Substitutions in a minibinder against a Micrococcales hemerythrin domain-containing protein

Target sequence: MYLEEEFLFPPIREAGLLMPVMVMIREHGALWQLMDALTELLDENDPADVDDELLSTCRALLDQLDQHNSKEEPIIYPHADADLDEQAAAHLVDFLESGRTPAGWVCEAAR

Starting binder, 71 residues: QKEKKSSKKLRKAVLRKIKQAPGGGDERIPKAMIRFIDRVDDDDSDEVLELLAKIAIAMFRQYFYYKYKLQ

The two are predicted to dock like this:
């Protein structure tokens, strides 16, 4: 989520592709809530006796991730690839090599 | 049983490798996943491990795509 919101969405939005970026940001918020729930359930559950809430949360998160990625890959990635200039691409490479999501970062829609 | 043990080892290795990737997104999820899978015994159910491995791969698709593309 951070890679997309920090490095991919700004140039695509600037190039005029607003609605798909808005949809992705909204979906990031829904994914964020499921990720919070999963983190708590993983720590609360014993692997020998997993409850239905952990299983249903895993399935919901995976289903939402698959749907999100299926939109992002054919729409966002081609536009990002076209709209990132050399300097923006270099910043992304620096992040991929040695960067980390900032501590305490929250996706835009969950703030 | 032997098949189950090999499958669990592979899933744990995938999760640990993804956790180590720089720029990998929300580190809380990989950390919580590793804490959980470290408590899994060989006789425990595989279903949760399978789901967690799929979730981890899906979470890091953009990282792996751009890591490969921008080399």
């Amino acid at each position: 989520m951070y890679l997309e919101e920090e490095f991919l969405f700004p140039p695509i939005r600037e190039a005029g592709l607003l609605m798909p970026v808005m949809v992705m940001i909204r979906e990031h918020g829904a994914l964020w809530q499921l990720m919070d729930a999963l983190t708590e359930l993983l720590d609360e559950n014993d692997p020998a006796d997993v409850d239905d809430e952990l299983l249903s949360t895993c399935r919901a998160l995976l289903d939402q991730l698959d749907q999100h990625n299926s939109k992002e890959e054919p729409i966002i990635y081609p536009h990002a690839d076209a709209d990132l200039d050399e300097q923006a691409a270099a910043h992304l490479v620096d992040f991929l090599e040695s960067g980390r999501t900032p501590a305490g970062w929250v996706c835009e829609a969950a703030r | 049983q032997k098949e189950k043990k090999s499958s669990k080892k592979l899933r744990k290795a995938v999760l640990r490798k993804i956790k180590q990737a720089p720029g990998g997104g929300d580190e809380r999820i990989p950390k919580a996943m590793i804490r959980f899978i470290d408590r899994v015994d060989d006789d425990d159910s595989d279903e949760v491990l399978e789901l967690l491995a799929k979730i981890a791969i899906a979470m890091f698709r953009q990282y792996f795509y751009y890591k490969y593309k921008l080399q």

The site lay mainly on the target's helices. Binder helix 2 covered target Met35, Leu38 and Leu42, while helix 3 ran from target Leu54 past Leu62 and Leu65 to Tyr77 and Leu96, with salt bridges alongside. All structures and binding effects here came from computation, not experiment. Swaps denote binder positions, and each mutant was compared with the baseline, the best design up to that point.

1. The Arg35Tyr+Glu47Lys+Lys67Met mutant was predicted to bind about as well as the starting design, which remained the baseline. Binder Tyr35 packed against target Asp43 in place of a salt bridge, and Lys47 replaced the bridge to target Arg59 with a like-charge pairing. Binder Met67 settled onto target Leu96. Either the bridges contributed little or the new packing offset their loss.

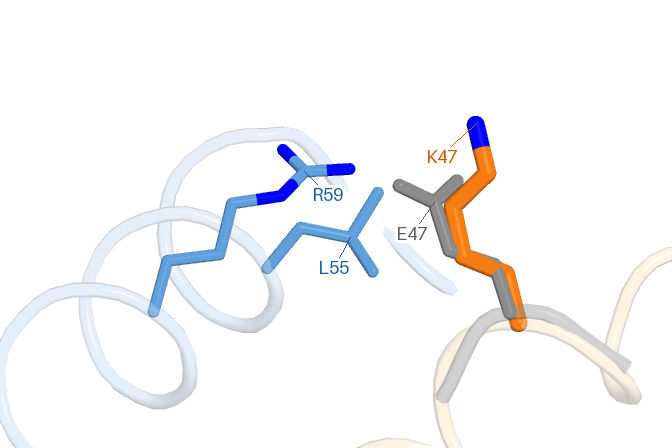
Glu47Lys beside target Leu55 and Arg59, with the old side chain gray, the new one orange and target residues blue. In every panel, a dashed line is a polar contact in that particular model; the text goes by what most predictions agree on, which may be fewer bonds.

2. When Gly23Ile+Ala32Ser+Lys54Val was introduced, predicted binding declined. Binder Ile23 reached target Ser98, and Val54 kept the contact with target Leu62. In helix 2, Ser32 gave up packing on target Thr39 and hydrogen-bonded to target Asp43, while binder Ile29 left target Met35 and Leu38. That lost hydrophobic packing may explain the decline, though no single swap could be blamed.

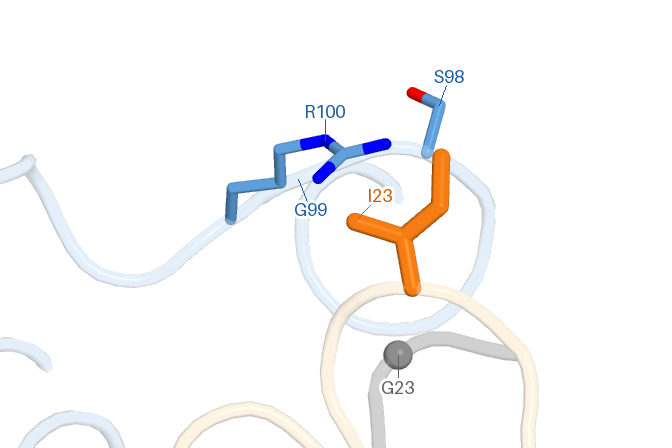
Gly23Ile near target Ser98, Gly99 and Arg100, with the old binder overlaid on the new pose.

3. The computed affinity of the Ala58Asp mutant came out about even with the baseline. Like alanine, this helix 3 aspartate packed on target Leu65 and made a backbone hydrogen bond to target Asn69. Its charge lay near target Asp66, apparently at little cost.

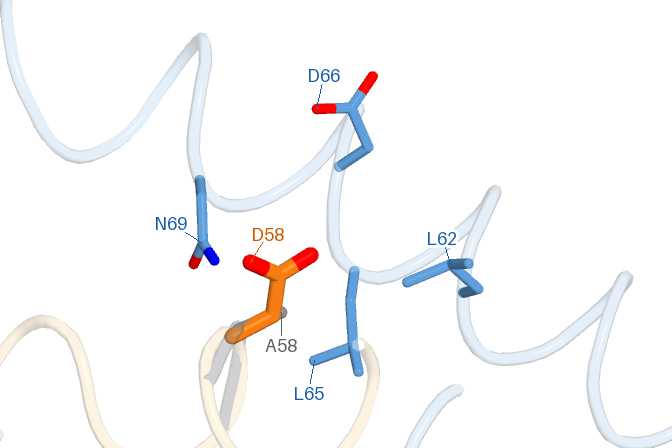
Ala58Asp with target Leu62, Leu65, Asp66 and Asn69.

4. Modelling indicated that Gly23Gln left the strength of the interface essentially unchanged. Both glycine and glutamine in this binder loop only grazed the target around Gly99 and Arg100, so the added amide probably had little to grip.

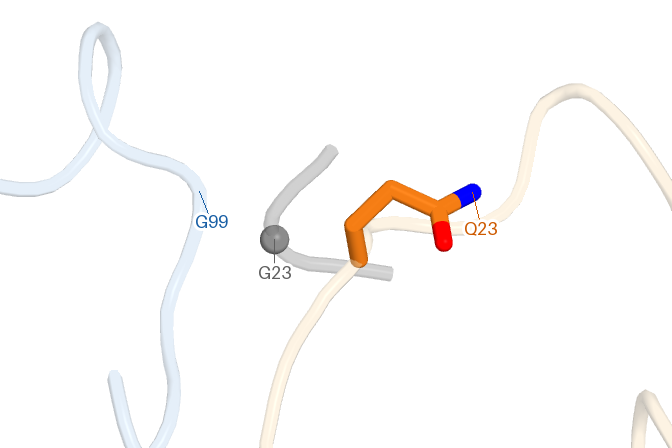
Gly23Gln near target Gly99, with the old binder overlaid on the new pose.

5. Arg39Gly was expected to leave affinity roughly intact. The helix 2 arginine had hydrogen-bonded to the backbone of target Leu42 and Asn45 and packed on target Pro47. Glycine merely brushed that proline, and binder Asp44 also lost its packing there. The contacts did not explain why these losses were tolerated.

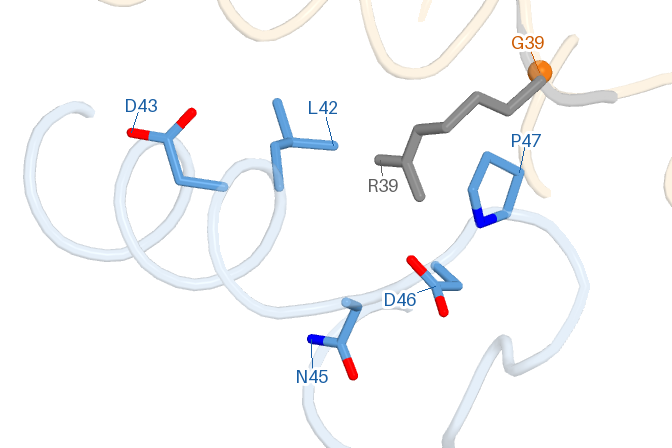
Arg39Gly with target Leu42, Asp43, Asn45, Asp46 and Pro47.

6. Owing to Ile29Leu, the modelled complex strengthened, and this mutant became the baseline. Both side chains packed on target Met35 and Leu38. Leucine branches farther from the backbone and generally suits helices better, so it may have improved the fit or steadied binder helix 2 without needing new partners.

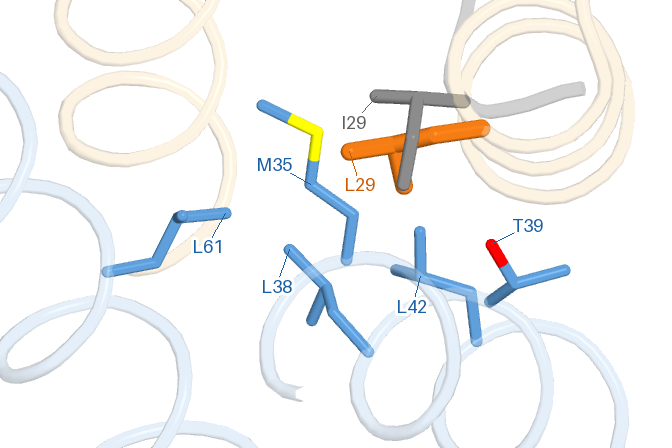
Ile29Leu among target Met35, Leu38, Thr39, Leu42 and Leu61.

7. The Gln62Thr mutant was predicted to bind better and was carried forward with Leu29. In helix 3, threonine preserved glutamine's hydrogen bond to target Glu4 and its packing on target Glu4 and Tyr77, and added hydrogen bonds to target Glu72 and Tyr77. Binder Lys67 also bonded to the backbone of target Leu96. A short hydroxyl-bearing side chain seemed well matched to this polar cluster.

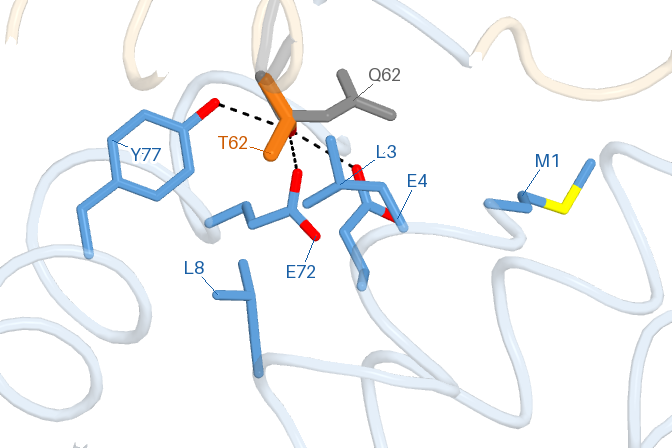
Gln62Thr with target Met1, Leu3, Glu4, Leu8, Glu72 and Tyr77.

8. With Gly23Asp introduced, predicted binding held steady. Where glycine had only skimmed the target, aspartate packed on target Phe95 and formed a backbone-to-backbone hydrogen bond with target Thr101, while binder Asp26 left target Trp32. The loop appeared to exchange one peripheral contact for another.

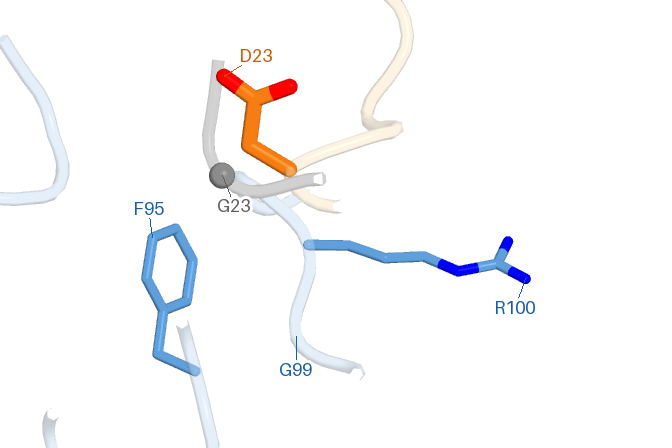
Gly23Asp near target Phe95, Gly99 and Arg100.

9. The computed affinity of the Leu10Lys+Val40Met+Arg61Lys mutant came out ahead, and all three swaps entered the baseline. Binder position 10, in helix 1, had no lasting target contact before or after. Met40 took over valine's loop contact with target Pro47, and Lys61 kept the salt bridge to target Glu73 without arginine's packing. Binder Val48 gained contact with target Leu54, perhaps reflecting closer seating, but the benefit could not be assigned to one swap.

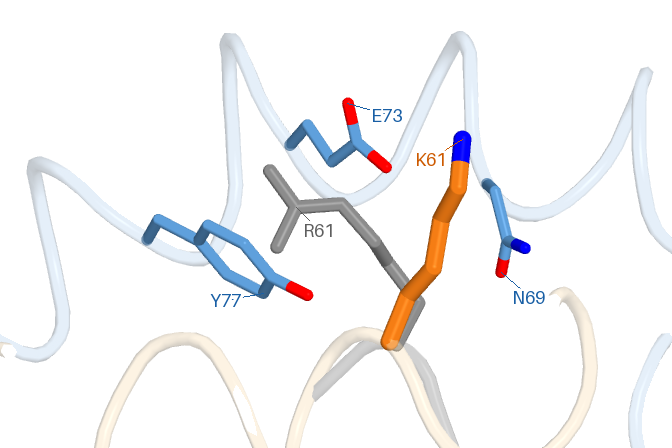
Arg61Lys with target Asn69, Glu73 and Tyr77.

10. Modelling indicated that Arg28Tyr+Leu52Asp+Tyr63His greatly weakened the interface. The mutant could not be placed reliably on the target, so its contacts were unknown. In the baseline, binder Arg28 had paired with target Asp36, Leu52 had packed on target Leu42, and Tyr63 had lain against target Leu3 and Leu96. Burying a charge at position 52 was a plausible cause, although the swaps were not tested separately.

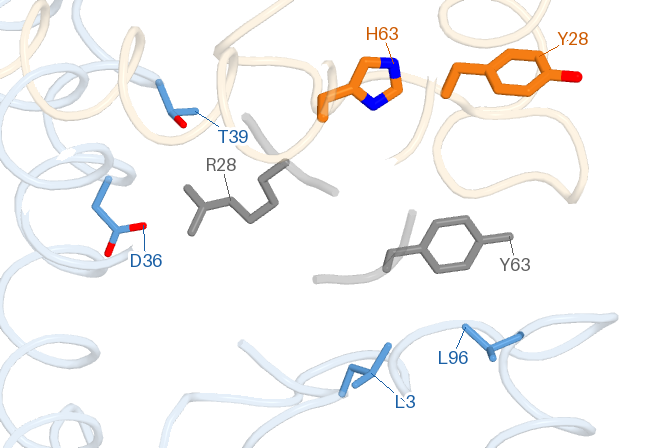
Tyr63His and Arg28Tyr overlaid on the baseline pose, with target Leu3, Asp36, Thr39 and Leu96.

11. Tyr63Gln was expected to leave affinity about the same. Glutamine still packed on target Leu3 but lost tyrosine's packing and backbone hydrogen bond at target Leu96. New contacts from binder Pro22 to target Leu96, and from binder Asp26 to target Arg100 and Thr101, may have compensated. An aromatic ring therefore seemed dispensable at this helix 3 position.

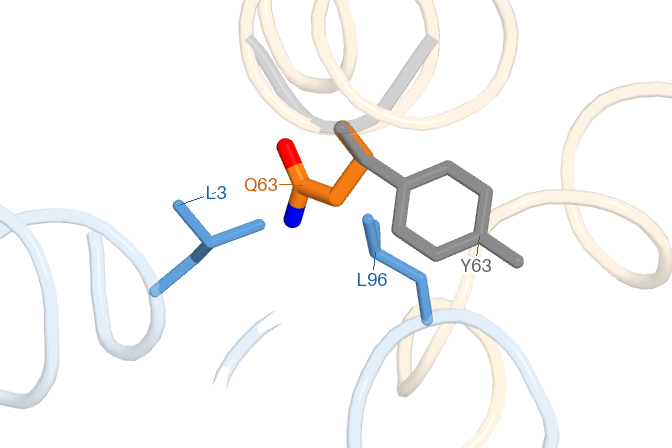
Tyr63Gln with target Leu3 and Leu96.

12. Owing to Met33Arg+Phe36Leu+Leu52Ala, the modelled complex weakened sharply. Binder Phe36 had spanned target Leu42, Asn45, Pro47 and Leu54, while Leu52 packed on target Leu42 and Met33 grazed it. None of the replacements stayed in contact with the target, and binder Leu29 and Ala32 also lost packing. Shrinking two hydrophobic side chains and adding a charge nearby probably dismantled the cluster around target Leu42.

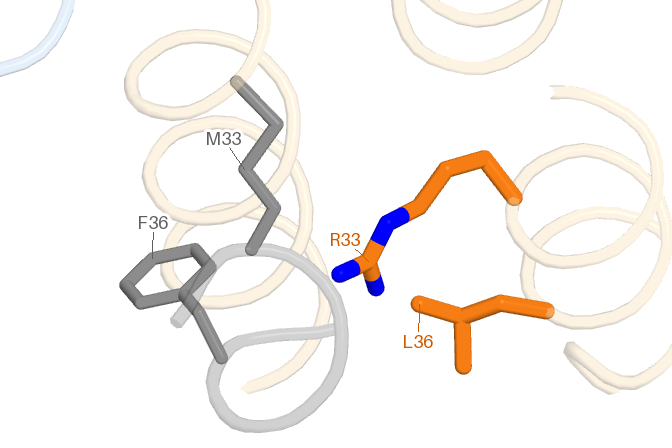
Phe36Leu and Met33Arg, with the old binder overlaid on the new pose and no target residue close enough to draw.

13. The Asp26Gln mutant was predicted to bind about as well as the baseline. Neither residue at this loop position engaged the target consistently, which would explain why removing the charge mattered little.

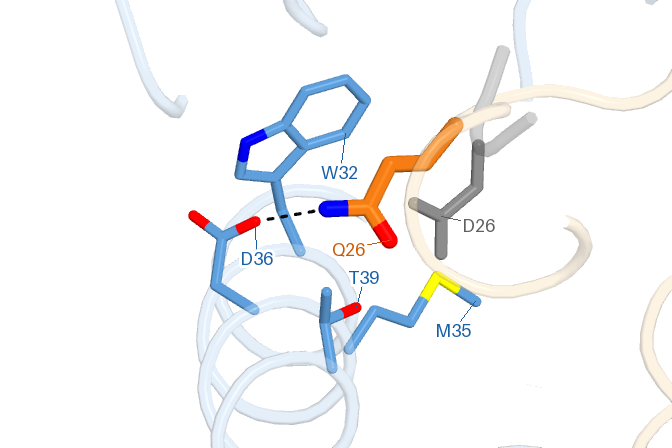
Asp26Gln near target Trp32, Met35, Asp36 and Thr39.

14. When Gly24Tyr+Phe36Val+Arg39Leu was introduced, predicted binding fell. Binder Tyr24 gave the loop a contact with target Phe95, but Val36 reached only target Leu42, and Leu39 packed on target Pro47 without arginine's hydrogen bonds. Because Arg39Gly had been tolerated earlier, loss of the broad phenylalanine ring was the likelier cause.

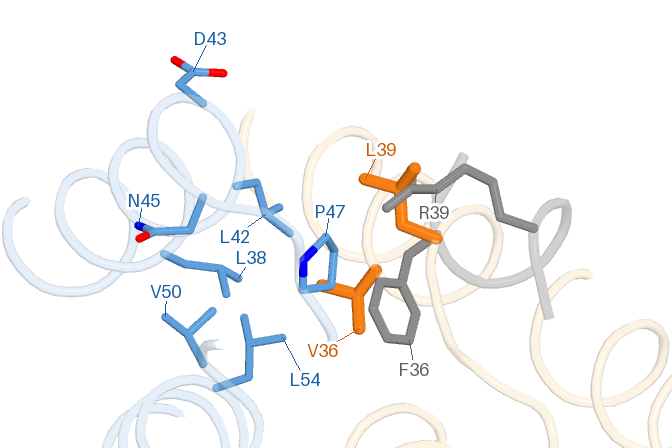
Phe36Val and Arg39Leu with target Leu38, Leu42, Asp43, Asn45, Pro47, Val50 and Leu54.

15. The computed affinity of the Lys67Trp mutant came out level with the baseline. Lysine, late in helix 3, had scarcely met target Leu96, whereas tryptophan packed on both it and target Glu97. Extra surface at this edge of the site apparently added little.

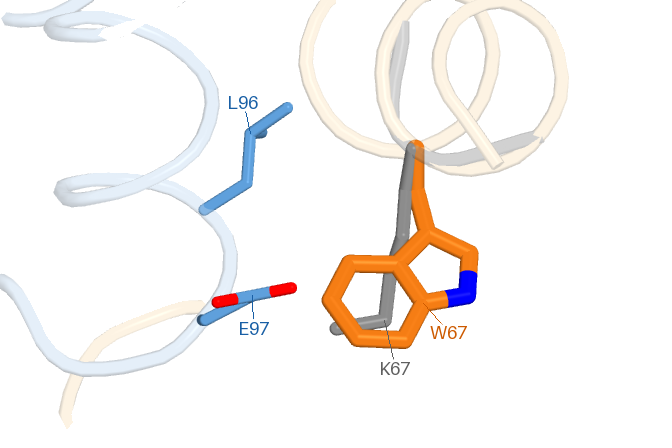
Lys67Trp with target Leu96 and Glu97.

16. Modelling indicated that Leu29His+Phe36Ile+Tyr65Lys severely weakened the interface. Binder His29 kept target Met35 but left target Leu38 and Thr39, turning to target Trp32 and Asp36. Ile36 retained only target Leu42, and Lys65 packed on target Tyr77 without tyrosine's hydrogen bond to target Asp81. Reduced hydrophobic coverage by helix 2 probably contributed, though the individual effects were unresolved.

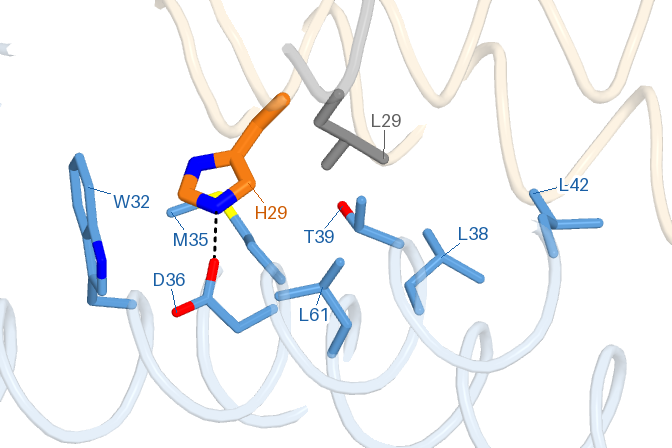
Leu29His among target Trp32, Met35, Asp36, Leu38, Thr39, Leu42 and Leu61.

The best design was mutant 9, carrying Leu10Lys+Ile29Leu+Val40Met+Arg61Lys+Gln62Thr. Its interface was modelled with confidence, and it was predicted to bind far better than the starting design.

Final binder: QKEKKSSKKKRKAVLRKIKQAPGGGDERLPKAMIRFIDRMDDDDSDEVLELLAKIAIAMFKTYFYYKYKLQ

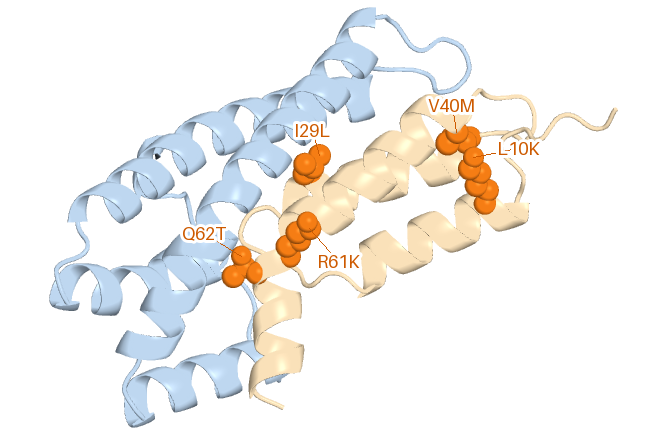
The final complex, with the target pale blue, the binder pale orange and side chains differing from the start shown as orange spheres.

The predictions favored a hydrophobic face over target Met35, Leu38, Leu42 and Leu54, built from binder Leu29, a small Ala32, an aromatic Phe36 and Leu52. Near target Glu4, Glu72 and Tyr77, they favored the short, hydrogen-bonding threonine at binder position 62. Only Leu29 and Thr62 were shown to help as single swaps. Binder Leu51, Ile55, Met59 and Tyr66 also packed extensively but were never varied.

Binder positions 23, 26, 39, 58, 63 and 67 tolerated the single swaps tried, and extra peripheral contacts brought no clear predicted gain. The changes to avoid appeared to be a smaller side chain at binder position 36, a small or charged one at 52, and polar ones at 29 or 32, although each was tested only in combination with other swaps.